Sequence changes in a minibinder against an Aspergillus AA1-like protein

Target, an AA1-like domain-containing protein from Aspergillus (possibly one domain of it): MQLLNYLPVALTTLGLTASASPLRRADSPALTWHVSNFTTGCSPAACTYSFNIYGVATANTPGFNATCTGSSNSNSTTLVKCGNNSQVLSRMQPATYPEWNIRVEHAWTEPGDMEFYAFGEANVTSPTPQFIIPVTQEYGVA

Starting minibinder, 77 residues: MIFKRSTIKELFKKAKKQFPGKENLRLKVIINYDDPDNPKVKVKIYDDDGLKEIDFSAKEIKSVDELLELIIEKVEQ

Backbone model:
């Protein structure tokens, strides 16, 4: 069941496995998120950002959709809630020029007082029509 | 073994059954996928005596039951 939620991505998206020579699907990350419409706008005071993001549901992780907006803040690591989805938070910070570091959190609860969190991070230039954020950390609390 | 969110959920359910009278017991399981073939896992155990930790890579533990045994040992220290 879990494999079925990744089959379309793994079977059809050879170019989504980042940076390496073509990898066998067995070496792919367990979870990735899909970003579209990443743009920024800068003023003397701050750079703002906007993007759409979704994660495909798996047997073990709920899917989500969000529109994330905010301002770059090199002095803070705080993530801010995305638009119409309070379970999704984002931030943008400068990376190596001209890249931005985008970090996203997906947080949800399940019965039995269980809380779950997934985090993904990527460096990207603006604008970028589509890119992938790999999930690099997950945790649960109970 | 392969550590995923379903592994964390199974552990939490079993731990709750193992320690029904420990209302202040909290578990945090952190999985880092920097090496996706062998993720690094940290289990934090918060109880009335403070914080206890177990650190391992996914290949070092064979099952959720084995991990639960390690948690039981830490709780009972």
């Amino acid at each position: 069941m879990q494999l079925l939620n990744y089959l379309p991505v793994a079977l059809t998206t050879l170019g989504l496995t980042a940076s390496a020579s073509p990898l066998r699907r067995a070496d792919s990350p367990a979870l990735t998120w899909h970003v579209s419409n990443f743009t920024t706008g800068c003023s003397p005071a701050a750079c703002t950002y906007s993007f759409n993001i979704y994660g495909v549901a798996t047997a073990n992780t709920p899917g989500f959709n969000a529109t994330c907006t905010g301002s770059s803040n090199s002095n803070s690591t705080t993530l801010v809630k995305c638009g119409n989805n309070s379970q999704v938070l984002s931030r943008m910070q400068p990376a190596t020029y001209p890249e931005w570091n985008i970090r996203v959190e997906h947080a949800w609860t399940e019965p039995g007082d269980m809380e779950f969190y997934a985090f993904g991070e990527a460096n990207v230039t603006s604008p970028t029509p589509q890119f992938i954020i790999p999930v690099t950390q997950e945790y649960g609390v109970a | 073994m392969i550590f995923k969110r379903s592994t964390i959920k199974e552990l939490f359910k079993k731990a709750k059954k193992q320690f029904p009278g420990k209302e202040n017991l909290r578990l945090k399981v952190i999985i880092n996928y920097d090496d996706p073939d062998n993720p690094k896992v940290k289990v934090k155990i918060y109880d009335d005596d403070g914080l206890k930790e177990i650190d391992f890579s996914a290949k070092e533990i064979k099952s959720v039951d084995e991990l639960l045994e390690l948690i039981i040992e830490k709780v009972e220290q």

The binder met the target through its first strand and first helix. Along the strand, binder L27, V29, I31 and Y33 made backbone hydrogen bonds to target A142, G140, E138 and T136, respectively, extending the target's sheet. Binder K28 and I30 lay against target Y139 and its neighbors. From the helix, binder I8 and F12 covered a nonpolar patch around target M114 and F116, while binder R5 and K9 formed salt bridges with target E110.

All structures and shifts in binding described here were computed, and none was measured. A script chose the changes, and each mutant was built from and compared with the best design so far, called the incumbent.

The first mutant carried K9W and I31N, and its predicted binding to the target deteriorated. In the binder's helix, K9 had paired with target E110 and rested on F116, whereas W9 touched only target M114. In the strand, N31 kept the backbone bond to target E138 but put a polar side chain in place of a good sheet former. Either the lost charge pair or a less stable strand could have been responsible. The starting design remained the incumbent.

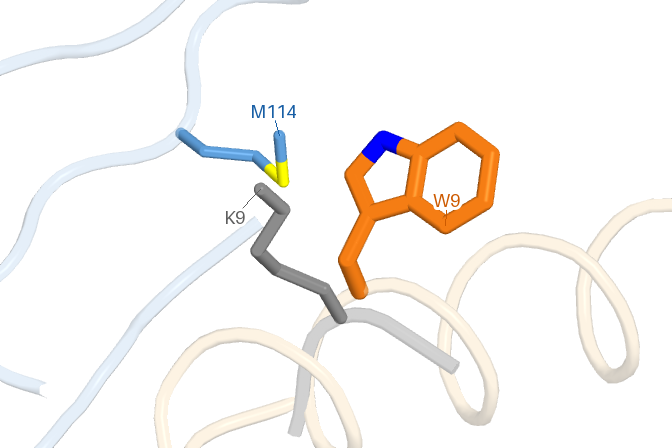
K9W near target M114, with the earlier binder overlaid on the new pose, the old side chain in gray, the new one in orange and target residues in blue. Throughout, dashed lines are the polar contacts of just the one model drawn; the description keeps to bonds found in a majority of the models.

Taken together, K28L and I31L appeared to disfavor binding in the model. Binder K28 had stretched across target Y139 and V141, and the shorter L28 reached only Y139. Binder L31 still bonded to the backbone of target E138, although leucine generally suits a strand less well than isoleucine. The smaller footprint was a plausible cause, but the changes were not separated, and neither was kept.

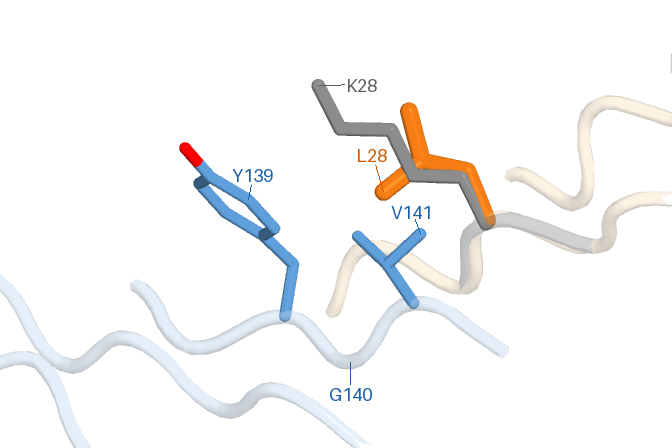
K28L beside target Y139, G140 and V141, with the earlier binder overlaid on the new pose.

With R5Y and K13Y, the binder's predicted hold on the target was essentially unchanged. Binder R5 had hydrogen-bonded to target N60 and T61 as well as pairing with E110. Y5 gave up those polar links but lay against target N60, T61, W108 and F116, so aromatic packing may have compensated. Further along the helix, Y13 touched target M114 just as K13 had. The incumbent stayed.

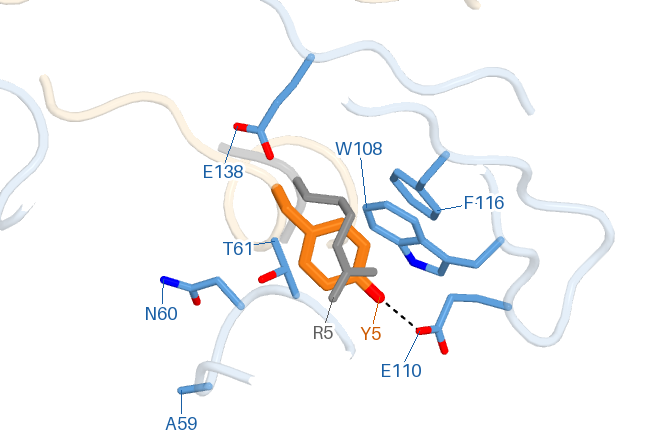
R5Y among target N60, T61, W108, E110 and F116.

Given S6A and P36L, the model expected improved binding. Binder residue 6 only grazed target N60 before and after, though alanine generally favors a helix more than serine does. In the loop after the first strand, binder P36 had made no lasting contact, while L36 reached target P29. A steadier helix, the added nonpolar contact or both may have helped. This mutant became the incumbent.

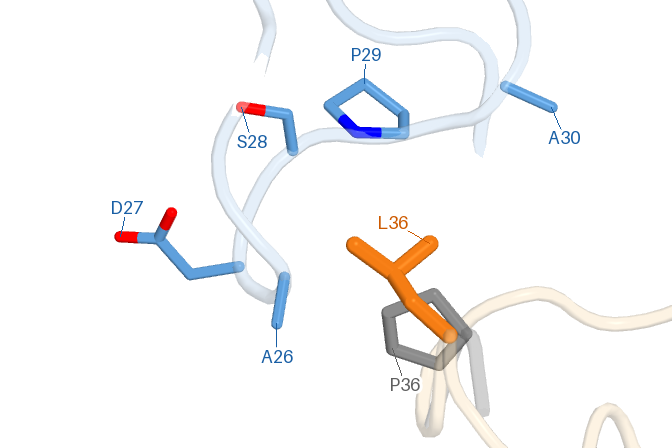
P36L next to the target segment from A26 to A30.

Predicted binding deteriorated after K9Q and L36M. Binder Q9 still rested on target M114 and F116 but, being neutral, lost the salt bridge to E110. Binder M36 kept the contact with target P29 and added A30. As with K9W, losing the charge at position 9 went with a poorer result, which made it the likelier cause, although each mutant carried a second change. Both changes were dropped.

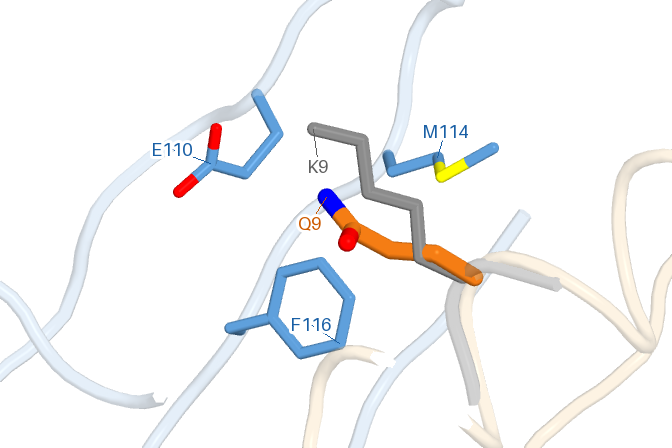
K9Q with target E110, M114 and F116.

As a pair, L27I and Y33A appeared binding-neutral in the prediction. Binder I27 preserved the backbone bond to target A142. Binder A33 kept its backbone bond and contact with target T136, but lost the tyrosine's packing against Q137 and E138 and its hydrogen bond to E138. Binder I30 also lost touch with target Q137. That so much could go suggested that the backbone pairing mattered more here than the tyrosine side chain. The incumbent was retained.

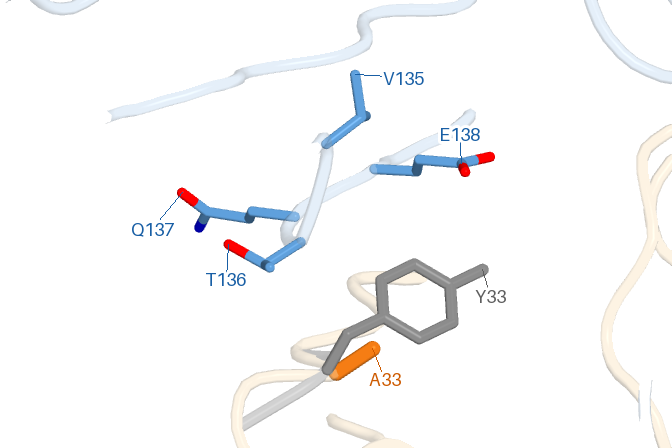
Y33A alongside target V135, T136, Q137 and E138.

With R5K and I31M, the modelled hold on the target stayed about the same. Binder K5 remained hydrogen-bonded to target N60 and in contact with F116, and it left W108 while pairing with E110. Arginine's own salt bridge to E110 was absent from this model of the incumbent, so it was apparently not a constant feature. Binder M31 kept the backbone bond to target E138 and also packed against that residue, with no net benefit. Neither change was adopted.

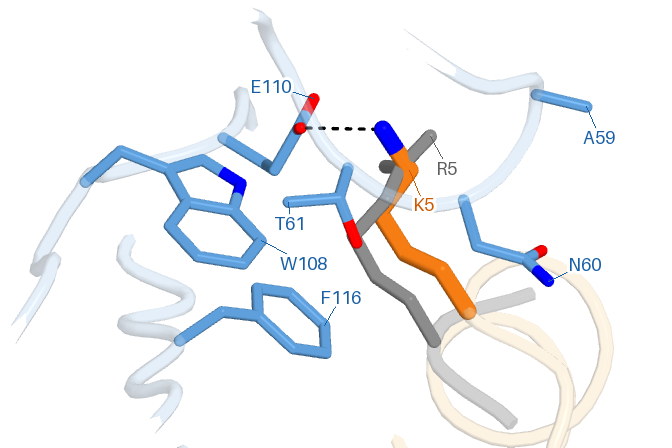
R5K among target N60, T61, W108, E110 and F116.

Given K9R, the model expected largely unaltered binding. Binder R9 maintained the salt bridge to target E110 and the contact with M114, and traded packing on F116 for hydrogen bonding to N60. Set beside the tryptophan and glutamine mutants, this supported the inference that position 9 needed a positive charge, which either basic residue could supply. The incumbent kept its lysine.

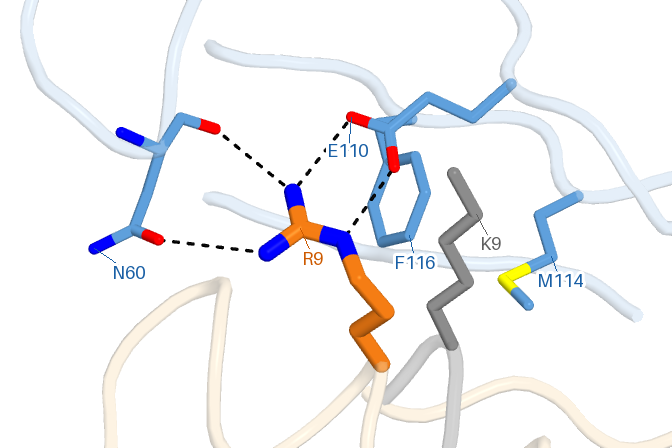
K9R with target N60, E110, M114 and F116.

After L27P and V29K, predicted binding deteriorated sharply. Binder L27 and V29 had bonded to the backbone of target A142 and G140, but the mutant could not be placed on the target with confidence. Proline has no amide hydrogen to donate and distorts strands, while lysine put a long, charged side chain where a compact nonpolar one had been. Either might have disrupted the strand pairing, and both were discarded.

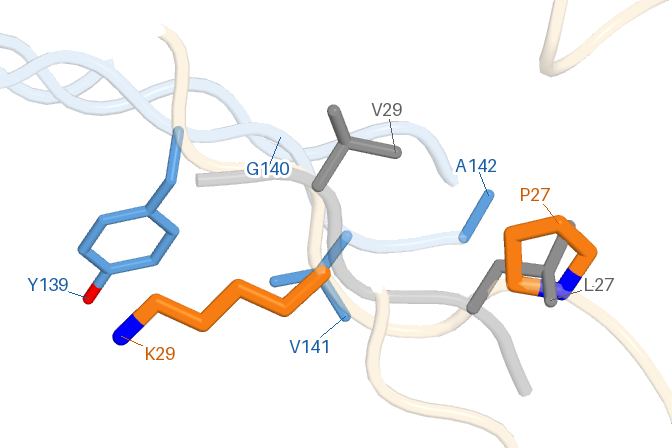
V29K and L27P, with the mutant overlaid on the earlier design's pose near target Y139 to A142.

Taken together, F12L and V29H appeared to disfavor binding strongly, and the predicted pose shifted. Binder F12 had spanned target M114, G140, V141 and A142. L12 still met the last three but touched F116 instead of M114. Binder H29 retained the backbone bond to target G140. Shrinking residue 12 while enlarging residue 29 may have upset the fit where helix and strand met the target together, though the blame could not be divided. The incumbent stood.

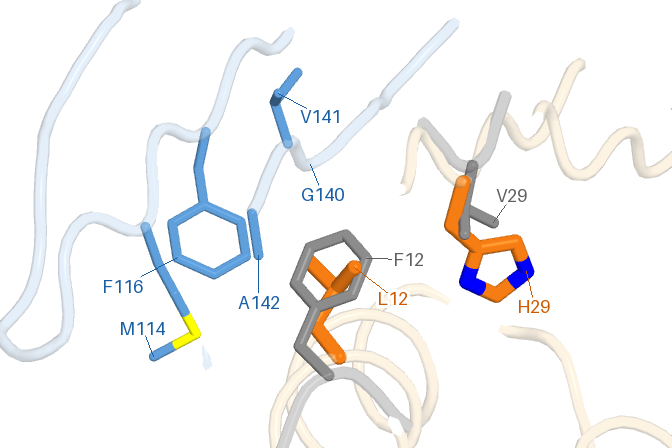
F12L and V29H near target M114, F116 and G140 to A142, with the earlier binder overlaid on the new pose.

With N32E and Y33F, the predicted hold on the target tightened. Binder N32 had only brushed target T136 and Q137, whereas the longer E32 lay against Q137 and hydrogen-bonded to it. Binder F33 kept the backbone bond to target T136 and the packing along T136 to E138, losing only the hydrogen bond to E138. The new link to Q137 was an appealing explanation, but neither change was tried alone. Both went into the new incumbent.

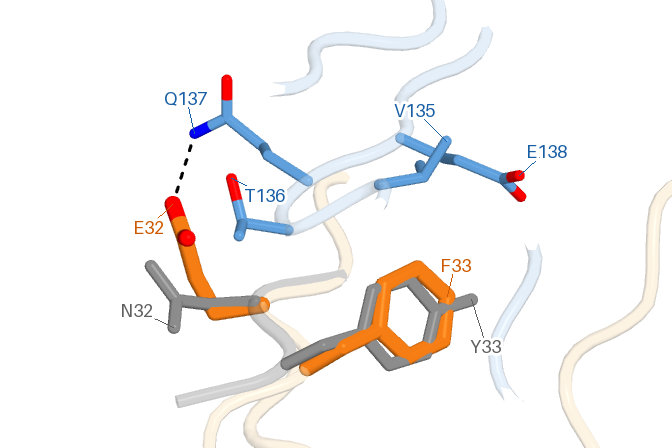
Y33F and N32E alongside target V135, T136, Q137 and E138.

Given F12Q, the model expected greatly diminished binding. The ring of binder F12 had covered the surface between target M114 and G140 to A142, and with glutamine no reliable pose emerged. This single change showed that the prediction depended heavily on position 12. A polar amide was presumably a poor substitute on such a nonpolar patch, and the earlier leucine mutant hinted that size or shape counted too. F12 was kept.

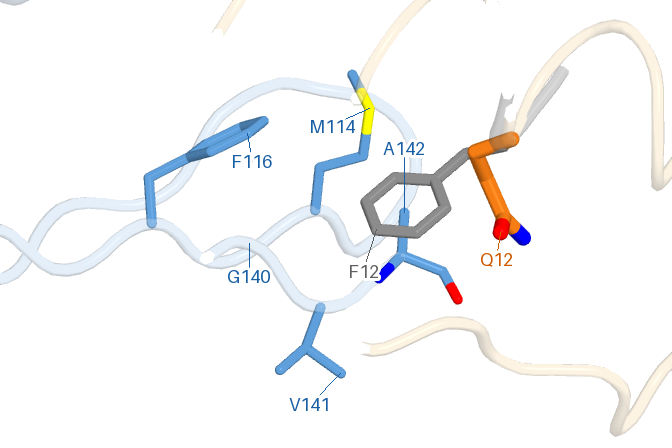
F12Q with target M114, F116, G140, V141 and A142.

Predicted binding deteriorated after A6N and R26I. Binder N6 made fuller contact with target N60 than alanine had, and binder I26 skimmed target V141 and A142 much as R26 had skimmed A142. These contacts did not explain the decline. Asparagine's low helix preference or the loss of a charge near the target's C-terminus might have contributed. Neither change was carried forward.

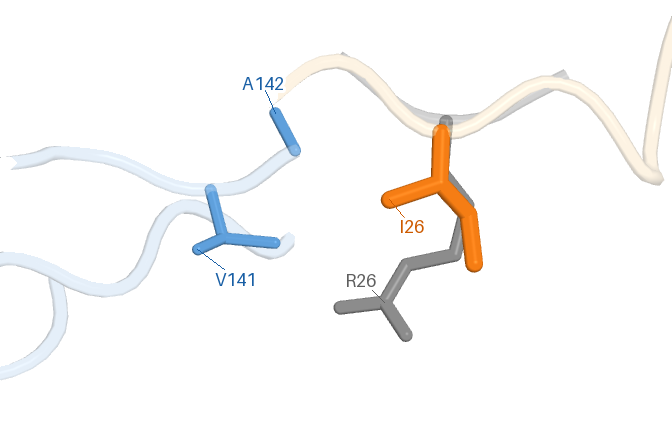
R26I near target V141 and A142.

Taken on its own, L36K appeared to disfavor binding strongly in the model. Binder L36 had rested on target A30 in this incumbent, while K36 found no steady partner. Binder F33 also lost contact with target Q137, and binder R5 gained a hydrogen bond to target T61. A charged side chain may have been ill suited to the small nonpolar surface around target P29 and A30, though the contacts lost seemed too modest for so large an effect. Leucine stayed.

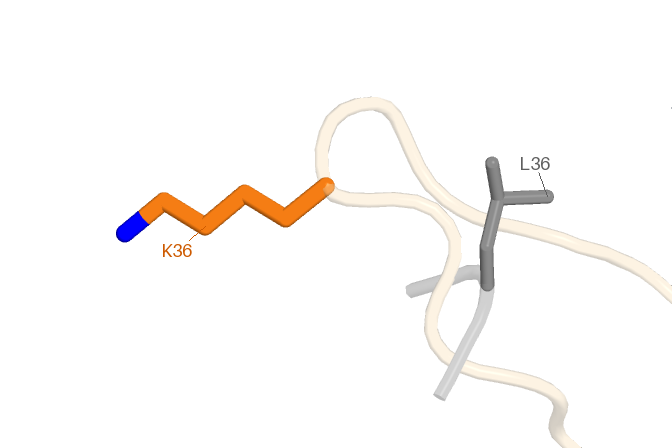
L36K, with the earlier binder overlaid on the new pose and no target residue near enough to draw.

With K44E, the computed hold on the target was about the same. This position, in the binder's second strand, had no consistent contact with the target as either lysine or glutamate, which probably explained why the charge reversal was tolerated. Binder K9 lost some packing against target E110, to no evident effect. The change was not kept.

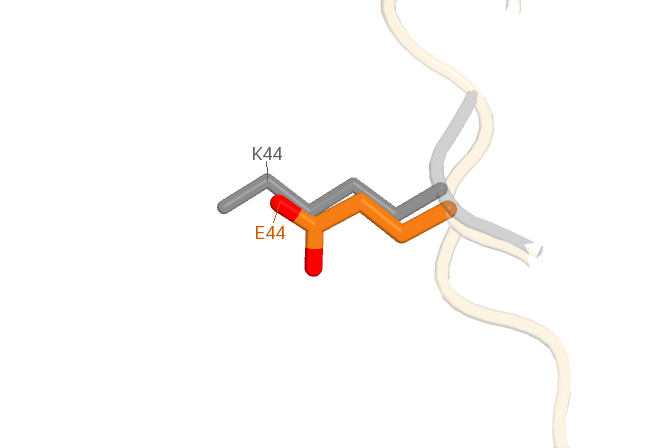
K44E, with no target residue near enough to draw.

Given R5T and L27F, the model expected roughly unaltered binding. Binder T5 touched only target F116, giving up arginine's hydrogen bond to N60 and salt bridge to E110. Binder F27 kept the backbone bond to target A142. Elsewhere, binder A6 and F12 gained contact with target N60 and F116, while binder K9 and L36 lost target M114 and A30. As with R5Y, the charge at position 5 looked dispensable. The incumbent held its place.

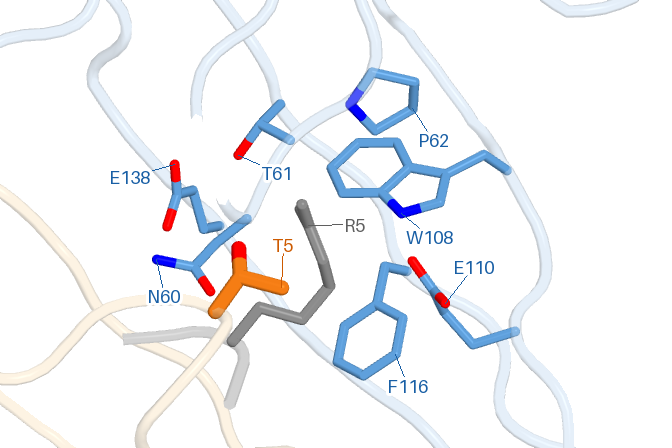
R5T among target N60, T61, W108, E110, F116 and E138.

Predicted binding improved after R5I. The binder again lost arginine's polar links to target N60 and E110, but I5 nestled against target W108, F116 and E138. Binder A6 and I8 gained contact with target N60 and Y139, and binder K9 took up a hydrogen bond to the N60 backbone. Target M114 slipped away from binder K9, as did target A30 from binder L36. Isoleucine seemed to suit the aromatic patch, perhaps because threonine was too small and tyrosine, lysine and arginine too long or polar to fit as well. This mutant became the incumbent.

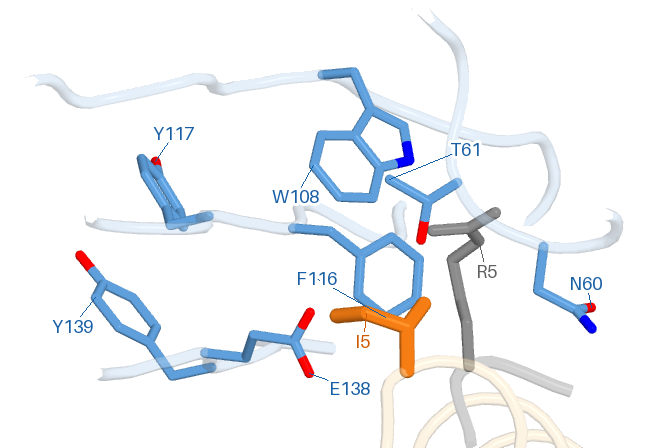
R5I among target N60, W108, F116, Y117, E138 and Y139.

Taken on its own, L36F appeared binding-neutral in the prediction. Binder L36 had no lasting target contact in this incumbent, and F36 reached target S28 and P29 without a clear gain. The contacts of this loop had varied from model to model, so avoiding lysine's charge may have mattered more than any particular packing. The change was not adopted.

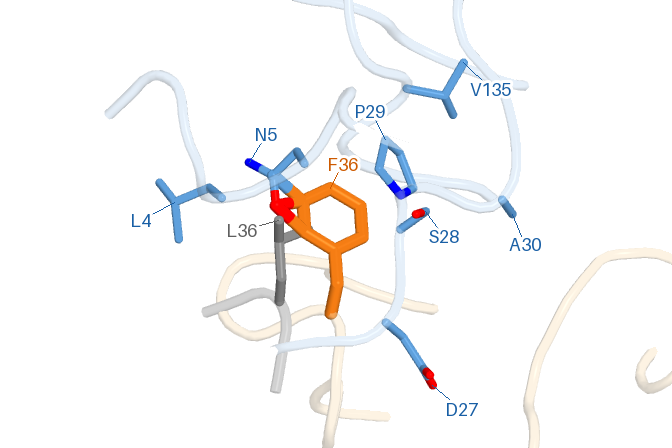
L36F near target D27, S28, P29, A30 and V135.

The best design overall was the incumbent carrying R5I, S6A, N32E, Y33F and P36L. It was predicted to bind far better than the starting design, and its interface was modelled with confidence.

Final minibinder: MIFKIATIKELFKKAKKQFPGKENLRLKVIIEFDDLDNPKVKVKIYDDDGLKEIDFSAKEIKSVDELLELIIEKVEQ

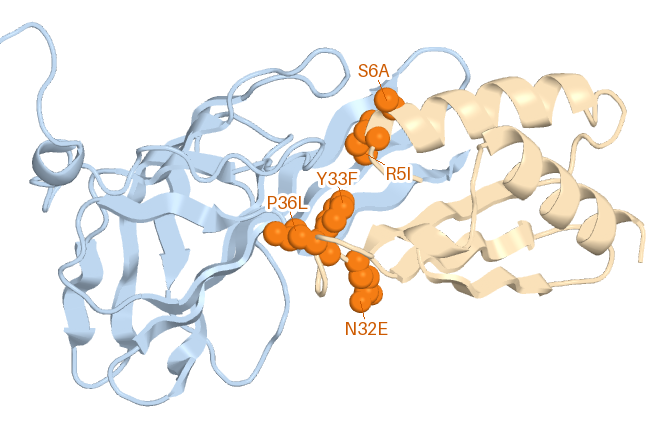
The final complex, with the target in pale blue, the binder in pale orange and the side chains that differ from the start as orange spheres.

The predictions favored a binder that paired a strand with target T136 to A142 through the backbone of binder positions 27, 29, 31 and 33. Side chains at 27 and 33 had some latitude. The favored strand had V29 and I31, with K28 and I30 flanking target Y139, E32 reaching target Q137 and F33 beside it. On the binder's helix, the predictions favored phenylalanine at 12 over target M114 and G140 to A142, isoleucine at 5 against target W108 and F116, and lysine or arginine at 9 facing target E110. Alanine at 6 and leucine at 36 came in together, and phenylalanine served about as well at 36.

The clearest things to avoid in the binder were glutamine at 12 and lysine at 36, each of which alone caused a large predicted loss. Mutants with two changes also argued, less directly, against an uncharged residue at 9, leucine at 12 or 28, asparagine at 6, isoleucine at 26, proline at 27, lysine or histidine at 29, and asparagine or leucine at 31.